Mutating a minibinder against a MobA-like protein

The target is a MobA-like NTP transferase domain-containing protein from Polyangiaceae.

Target sequence: MNRVTTIVLAAGAGKRLGGPKALLAWPSSTKGGAERPLAIAHAEARLSAESARVLVVVRSSVFHALLAHVQPGIDLVSWSAPDDLGPAGSLAVAAPRIGDADAVIVTPVDVPPARAATVARLLARLEAGASLATPPLAVRPRHLGRGGHPVVLRTEALQRYLEADPPPLRDHLRALGDRCVDEEVDDPGVLHDLNVPVDVIRVLGGPPRFLA

Starting minibinder: MSRRAEEEFLRLLDELQFEAARLHAALEGRRSPEEEEQDAEVIQRLMDQFYDDRDAVKRRSARLSEAEQRRLLREGFRRYLRALRAYFRRVAAQ

Predicted starting complex, target first:
């Protein structure tokens, strides 16, 4: 499993948070570094660790603000489907663009960027199962009995998103049956969401701010 | 499609997006929100067309040498780069 692509689902409006979550100001991992949009922080975390490319699926209204932050390996993909399709529509837009990837990491934008060690564990579970009679197609993190993010999938598992009527990811994983395996992780961060201002205060120590 | 052709596609895609970012930044503050959304849609359409070129080369790759695959990708890149630059010249002149 040599080539990994990440899809960041960043098309959400962020109404309860007060602005688009993709533009939430996020601290640099480098001391003294400039803050960046949360969607870009996700992409940087993945590019610095396991991913060769990151597709960031955003609304057209956010696209120009993120365009200023792209770097080699980050591809912005404009959300062209009606808003009511939600994250399933974002996966449908991204799926034709994953190229020759062997595995795909799927993360919503409205969580803190996943720890590299957690992602490495999910990919290792997928790789270890490749020699089984029924190899897993997806690995979902679990912490204290609850499933979380991100999810890692073999590329062929995303073929469903090339078809009509793309399903919510949760329903797709359920349809994979015993080929979607859970990996217990000692990382409560897989369960964290950034839905309301208090979530941001808990993680960053201050109220949400949005970059232009 | 050959590995070298795929790597070249990805490099050219990065270059096209970087040029779009540079051209957009030159107009910062001079476009309404509606005009900025239009600019984003034009950029996305050109990027999508380059992906379509890549898919077309991939479908033909059994009949094409590696050099022919890379040549077709470069020709597409130059076409979309010219279109991108032409668009932004027009909107800057308004």
């Amino acid at each position: 499993m040599n080539r990994v692509t990440t899809i960041v689902l960043a098309a959400g409006a962020g109404k309860r948070l007060g602005g688009p979550k993709a533009l939430l100001a996020w601290p640099s991992s480098t001391k003294g570094g400039a803050e960046r949009p949360l969607a870009i922080a996700h992409a940087e975390a993945r590019l610095s660790a396991e991913s060769a490319r990151v597709l960031v699926v955003v609304r057209s209204s956010v696209f120009h603000a993120l365009l200023a932050h792209v770097q080699p390996g980050i591809d912005l993909v404009s959300w062209s489907a009606p808003d009511d399709l939600g994250p399933a529509g974002s996966l449908a837009v991204a799926a034709p663009r994953i190229g020759d990837a062997d595995a795909v990491i799927v993360t919503p934008v409205d969580v803190p960027p996943a720890r590299a060690a957690t992602v490495a564990r999910l990919l290792a579970r997928l790789e270890a199962g490749a020699s089984l009679a029924t190899p897993p197609l997806a690995v979902r993190p679990r912490h204290l009995g609850r499933g979380g993010h991100p999810v890692v999938l073999r590329t062929e598992a995303l073929q469903r998103y090339l078809e009509a009527d793309p399903p919510p990811l949760r329903d797709h994983l359920r349809a994979l049956g015993d080929r979607c395996v859970d990996e217990e992780v000692d990382d409560p961060g897989v369960l964290h969401d950034l839905n309301v201002p208090v979530d941001v205060i808990r993680v960053l120590g201050g109220p949400p701010r949005f970059l232009a | 499609m050959s590995r070298r052709a795929e790597e070249e596609f990805l490099r050219l895609l990065d270059e096209l997006q970087f040029e779009a970012a540079r051209l957009h930044a030159a107009l910062e503050g001079r476009r309404s929100p509606e005009e900025e959304e239009q600019d984003a849609e034009v950029i996305q359409r050109l990027m999508d067309q380059f992906y379509d070129d890549r898919d077309a080369v991939k479908r033909r790759s059994a009949r094409l040498s590696e050099a022919e695959q890379r040549r077709l990708l470069r020709e597409g890149f130059r076409r979309y780069l010219r279109a991108l630059r032409a668009y932004f010249r027009r909107v800057a002149a308004q």

Every structure and binding outcome described here is computed rather than measured.

What happens with Q17E? Gln17, on the binder's first helix, rests against target Val70 and hydrogen bonds to the backbone of Ile74 and Leu76. The mutant ranks far worse than the starting design and cannot be placed reliably on the target. Glutamate has glutamine's shape but cannot donate hydrogen bonds from its charged side chain, which probably makes it a poor partner for that backbone.

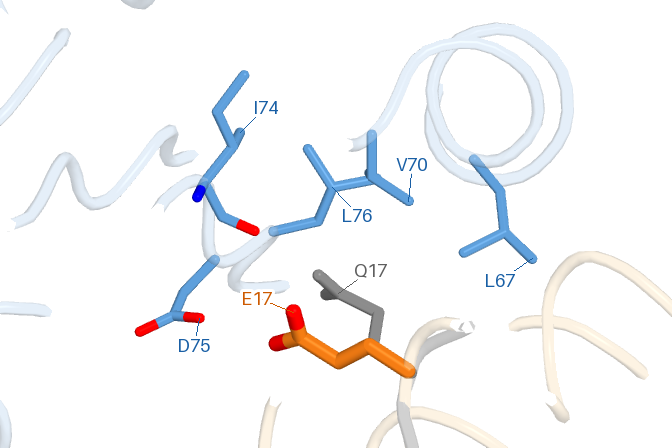
Q17E laid onto the starting pose near target Val70, Ile74 and Leu76, with the old side chain gray, the new one orange and target residues blue. Dashes in these pictures mark polar contacts in a single prediction; the description keeps to bonds found in a majority of the models.

How does A40I fare, enlarging a second-helix alanine that touches target Phe63? Predicted binding is reduced. Ile40 reaches both Phe63 and His64 on the target, and binder Glu7 gains a salt bridge with target Arg3. The added contacts do not explain the loss, though isoleucine is less suited to helices than alanine.

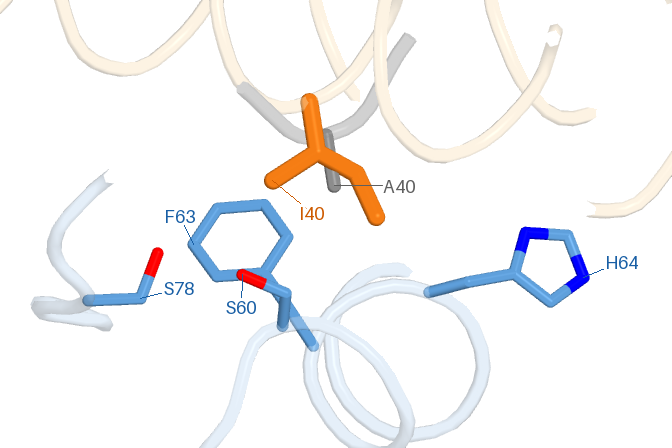
A40I beside target Phe63 and His64.

What about I43M, at another second-helix residue lying against target Phe63? This mutant underperforms the starting design in silico. Met43 keeps that contact and adds target Leu67, while binder Asp14 loses its hydrogen bond to the backbone of target Gly73. The lost bond, or the cost of holding a flexible methionine still, may outweigh the extra reach.

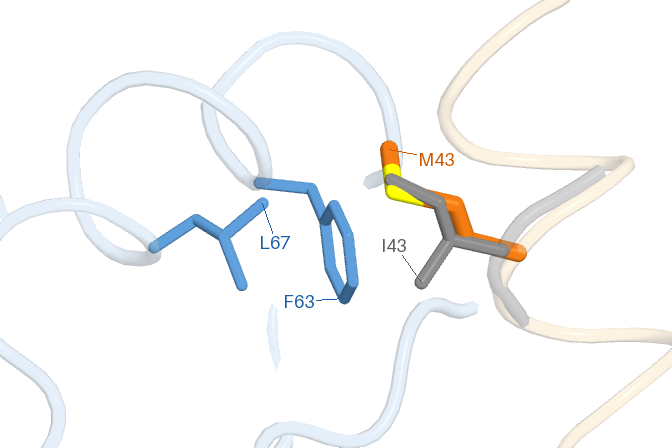
I43M with target Phe63 and Leu67.

What does Y51E do? Tyr51, further along the second helix, hydrogen bonds to target Asp75 and leans on Arg97. The mutant ranks far worse, and no dependable arrangement of the complex emerges. A likely reason is that glutamate removes the ring's packing surface and puts a negative charge beside an aspartate.

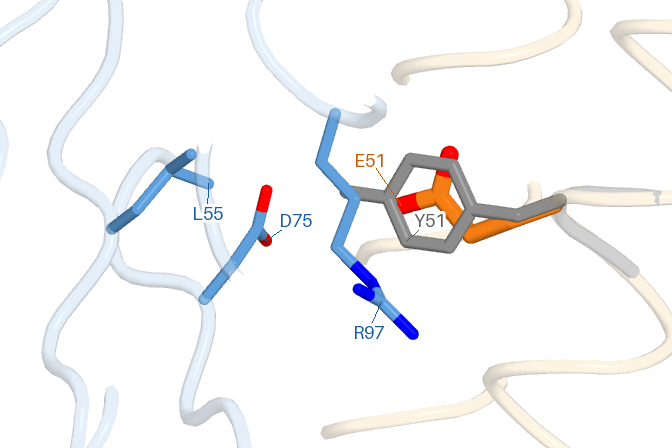
Y51E laid onto the starting pose, with target Leu55, Asp75 and Arg97.

And L10N, which replaces a first-helix leucine touching target Arg53? It is predicted to improve binding and becomes the running best. Asn10 still touches Arg53, and its polar amide may suit that charged neighbour better. Elsewhere, binder Gln44 gains contact with target Ser60 and Phe63 and shifts its hydrogen bond from the backbone of Ser78 to the side chain. Binder His24 leaves target Leu67, and binder Glu36 loses its hydrogen bond to target His64.

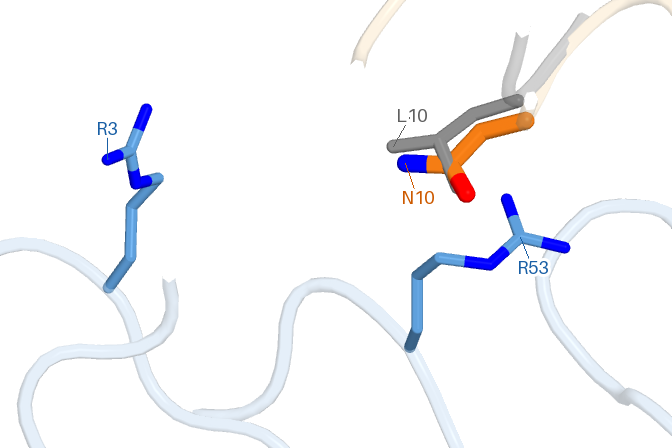
L10N near target Arg3 and Arg53.

With Asn10 in place, what comes of E36Q? Glu36, on the second helix, now only grazes target His64. The mutant ranks better and is carried forward. Gln36 makes equally little contact, but binder His24 regains target Leu67 and binder Ala40 meets target His64. The benefit may be indirect, perhaps from removing a charge in a very acidic stretch of the binder.

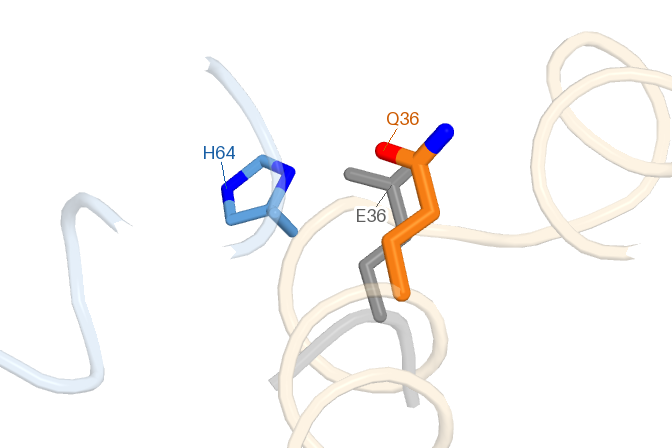
E36Q beside target His64.

How does H24T compare, shortening a first-helix residue that lies against target His64 and Leu67? It outperforms the running best in silico and is kept. Thr24 touches only His64. Binder Gln36 now settles against that histidine as Ala40 leaves it, and binder Gln44 recovers its bond to the backbone of target Ser78. A smaller side chain may let the helices sit more comfortably around the target's histidine.

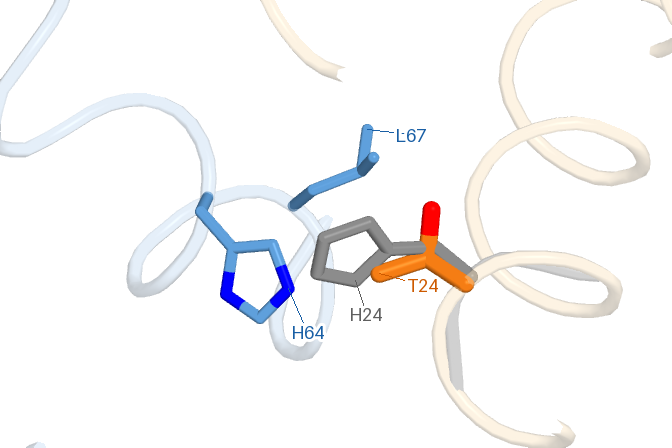
H24T with target His64 and Leu67.

What follows from A21F, which puts a ring where a first-helix alanine meets target Leu67? Predicted binding is essentially unchanged, so Ala21 stays. Phe21 touches target Leu67 and Ala68, and binder Gln17 also reaches Leu67, but binder Glu37 loses a hydrogen bond to target Ser60. The gains and the loss may cancel.

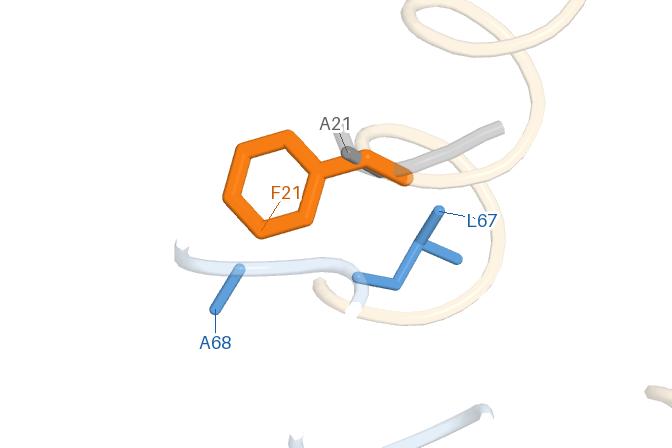
A21F next to target Leu67 and Ala68.

What if N10A trims the asparagine that rests on target Arg53? The mutant is predicted to bind more weakly. Ala10 still touches Arg53, so the contacts offer no explanation, although the result fits the idea that the amide contributes something a methyl group cannot.

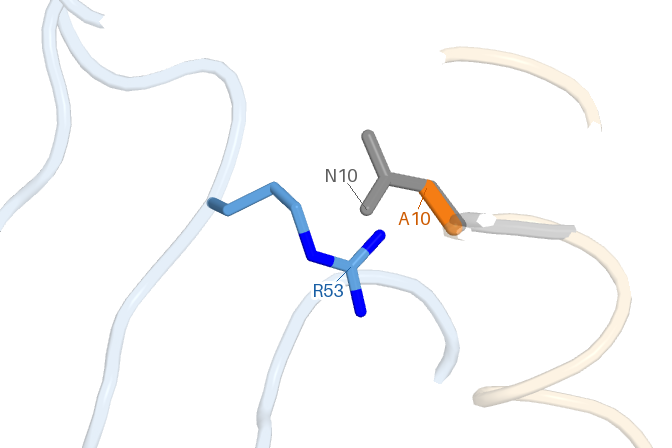
N10A beside target Arg53.

Does N10L, restoring the original leucine beside target Arg53, change the picture? It ranks worse than the running best. Leu10 keeps the arginine contact, while the bond between binder Glu37 and target Ser60 disappears. Asparagine now outranks leucine in two backgrounds, suggesting that a purely aliphatic side chain is a poorer match here.

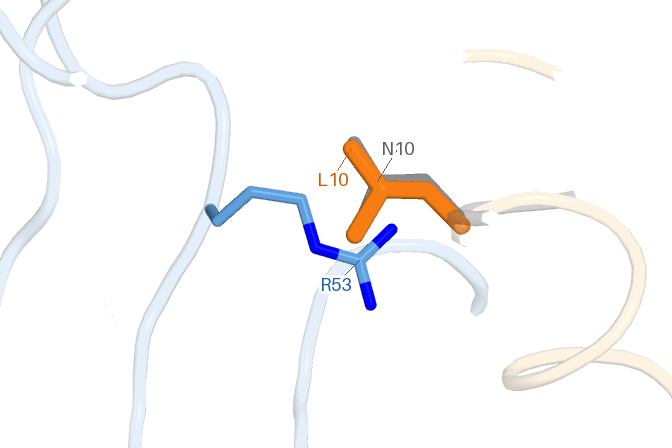
N10L beside target Arg53.

How about N10W, offering target Arg53 a large ring in place of the amide? The two rank about the same, and Asn10 remains. Trp10 lies against Arg53, binder Gln17 picks up target Leu67, and binder Arg54 loses its bond to the backbone of target Pro96. Amides and indoles both have flat, partly polar groups, which may suit arginine better than alanine or leucine does.

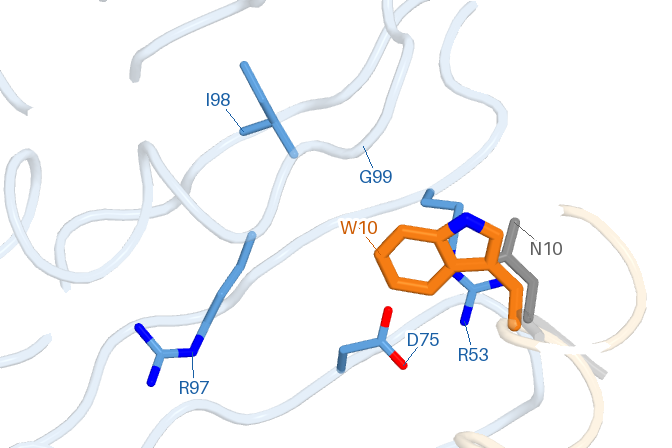
N10W among target Arg53, Asp75, Arg97, Ile98 and Gly99.

What is the effect of D55E, lengthening a second-helix aspartate that just brushes target Pro96? Predicted binding stays about level, and the mutation is not kept. Glu55 also scarcely reaches the proline, and binder Arg54 loses its hydrogen bond there. Position 55 seems too peripheral for the choice of acid to matter much.

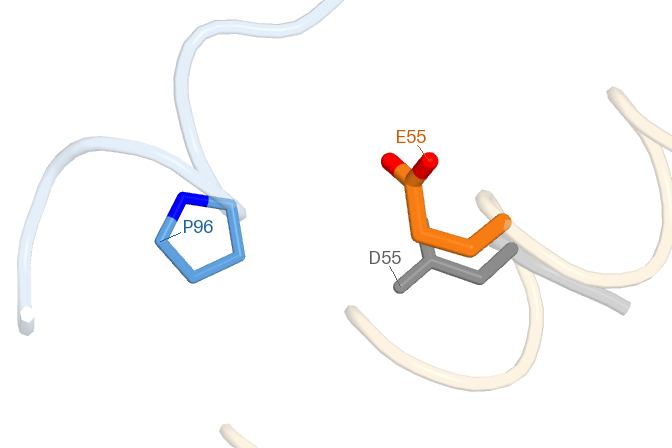
D55E near target Pro96.

Where does L13P land? Leu13, in the first helix, has only glancing contact with target Arg53 and Asp75. The mutation is predicted to impair binding severely. Pro13 grazes Asp75, binder Asn10 trades its packing on Arg53 for a hydrogen bond through its own backbone, and several more distant contacts shift. Proline lacks the backbone hydrogen that a helix relies on, so it probably distorts the segment carrying binder Asp14 and Gln17.

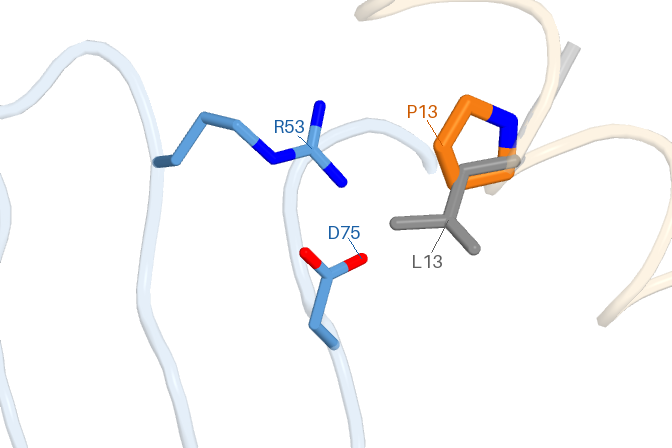
L13P with target Arg53 and Asp75.

What does Q17V bring, swapping a hydrophobic side chain for the glutamine that touches target Val70 and bonds to the backbone of Ile74 and Leu76? Predicted binding is greatly reduced. Val17 keeps the Val70 contact but makes neither hydrogen bond. Taken with Q17E, this suggests that the position depends on the amide's hydrogen bonding, since neither similar shape nor packing is enough.

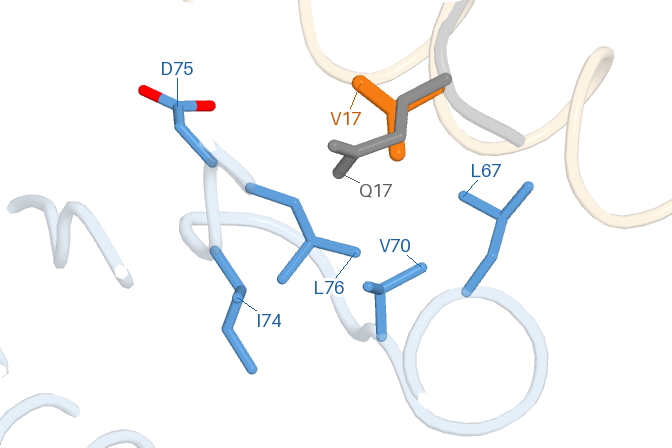
Q17V near target Val70, Ile74 and Leu76.

How does M47K turn out, placing a charge at a second-helix position with no consistent target contact? The mutant is predicted to bind more tightly and becomes the running best. Lys47 forms a salt bridge with target Asp75 and a hydrogen bond to the backbone of Leu76, which probably explain the gain. Binder Tyr51 also regains its bond to Asp75, and binder Asp14 no longer sits close to that like charge, though binder Gln44 loses its bond to the side chain of target Ser78.

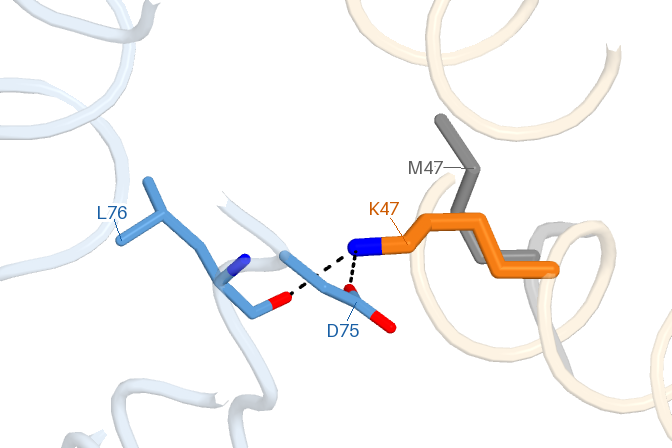
M47K with target Asp75 and Leu76.

What about D14E? Asp14, on the first helix, forms a salt bridge with target Arg53, touches Pro72 and bonds to the backbone of Gly73. The ranking hardly moves, so Asp14 stays. Glu14 keeps the latter two contacts but loses the salt bridge. Binder Asn10 and Tyr51 both gain hydrogen bonds to target Arg53, which may compensate.

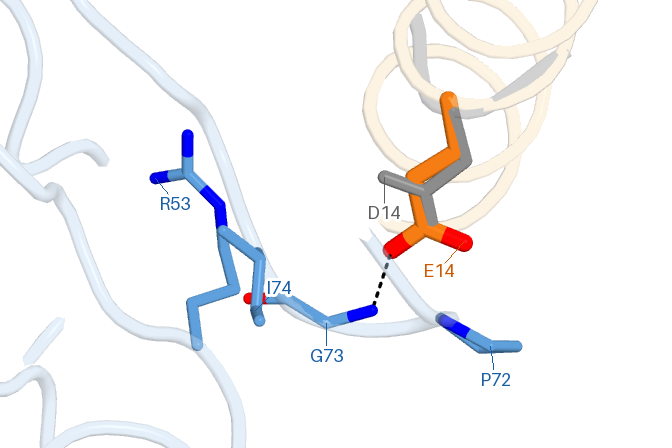
D14E among target Arg53, Pro72, Gly73 and Ile74.

And how does K47Y fare, replacing the lysine that engages target Asp75 and the Leu76 backbone? It underperforms in silico by a wide margin. Tyr47 lies against target Phe63 and makes neither polar interaction. Binder Asp14 is again close to target Asp75, and binder Glu37 and Glu41 lose their bonds to target Ser60 and Ser80. Aromatic packing appears to be a poor substitute for a positive charge here.

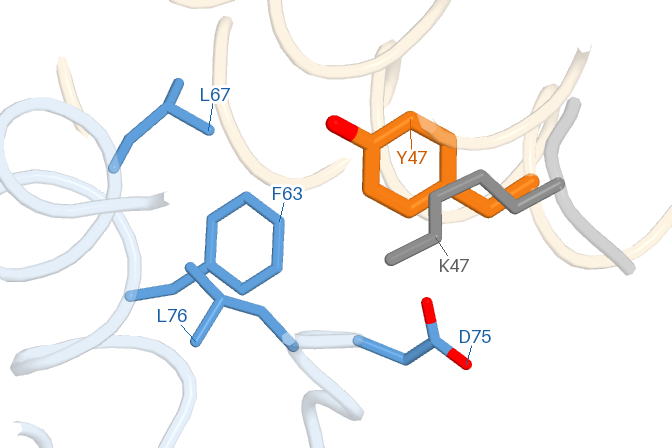
K47Y with target Phe63, Leu67, Asp75 and Leu76.

The best design overall carries L10N/H24T/E36Q/M47K. It ranks far better than the starting design, and its interface is predicted with confidence.

Final sequence: MSRRAEEEFNRLLDELQFEAARLTAALEGRRSPEEQEQDAEVIQRLKDQFYDDRDAVKRRSARLSEAEQRRLLREGFRRYLRALRAYFRRVAAQ

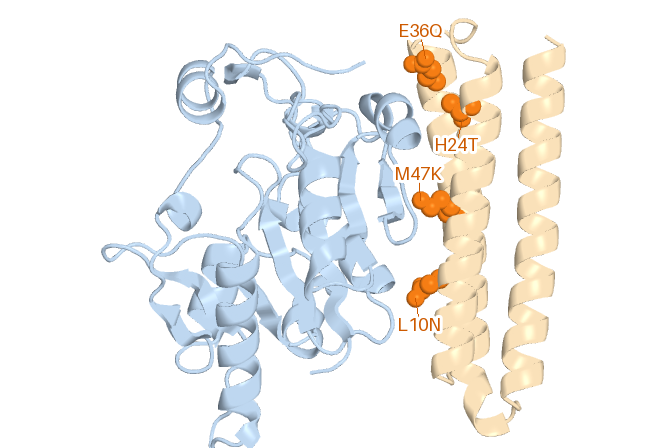
The final complex, with the target pale blue, the binder pale orange and the side chains that differ from the start as orange spheres.

The predictions favor a binder that supplies polar partners to the target strand running from Ile74 to Ser78. On the binder, that means a glutamine at 17 to bond with the target backbone, a lysine at 47 to pair with target Asp75, and a tyrosine at 51 between target Asp75 and Arg97. Either acid serves at binder position 14, next to target Gly73. Binder Gln44 and Asp48 also engage target Ser78 and Arg97, though no mutant tests them.

Against the target helix bearing Phe63, His64 and Leu67, the predictions favor binder Thr24, Ala40 and Ile43 over the alternatives tried, along with a neutral Gln36. Beside target Arg53, they prefer asparagine or tryptophan at binder position 10 to leucine or alanine. They argue most strongly against glutamate at 17 or 51, valine at 17, tyrosine at 47 and proline at 13, within the first helix. Extra hydrophobic contact at binder positions 21, 40 and 43 brings no predicted gain.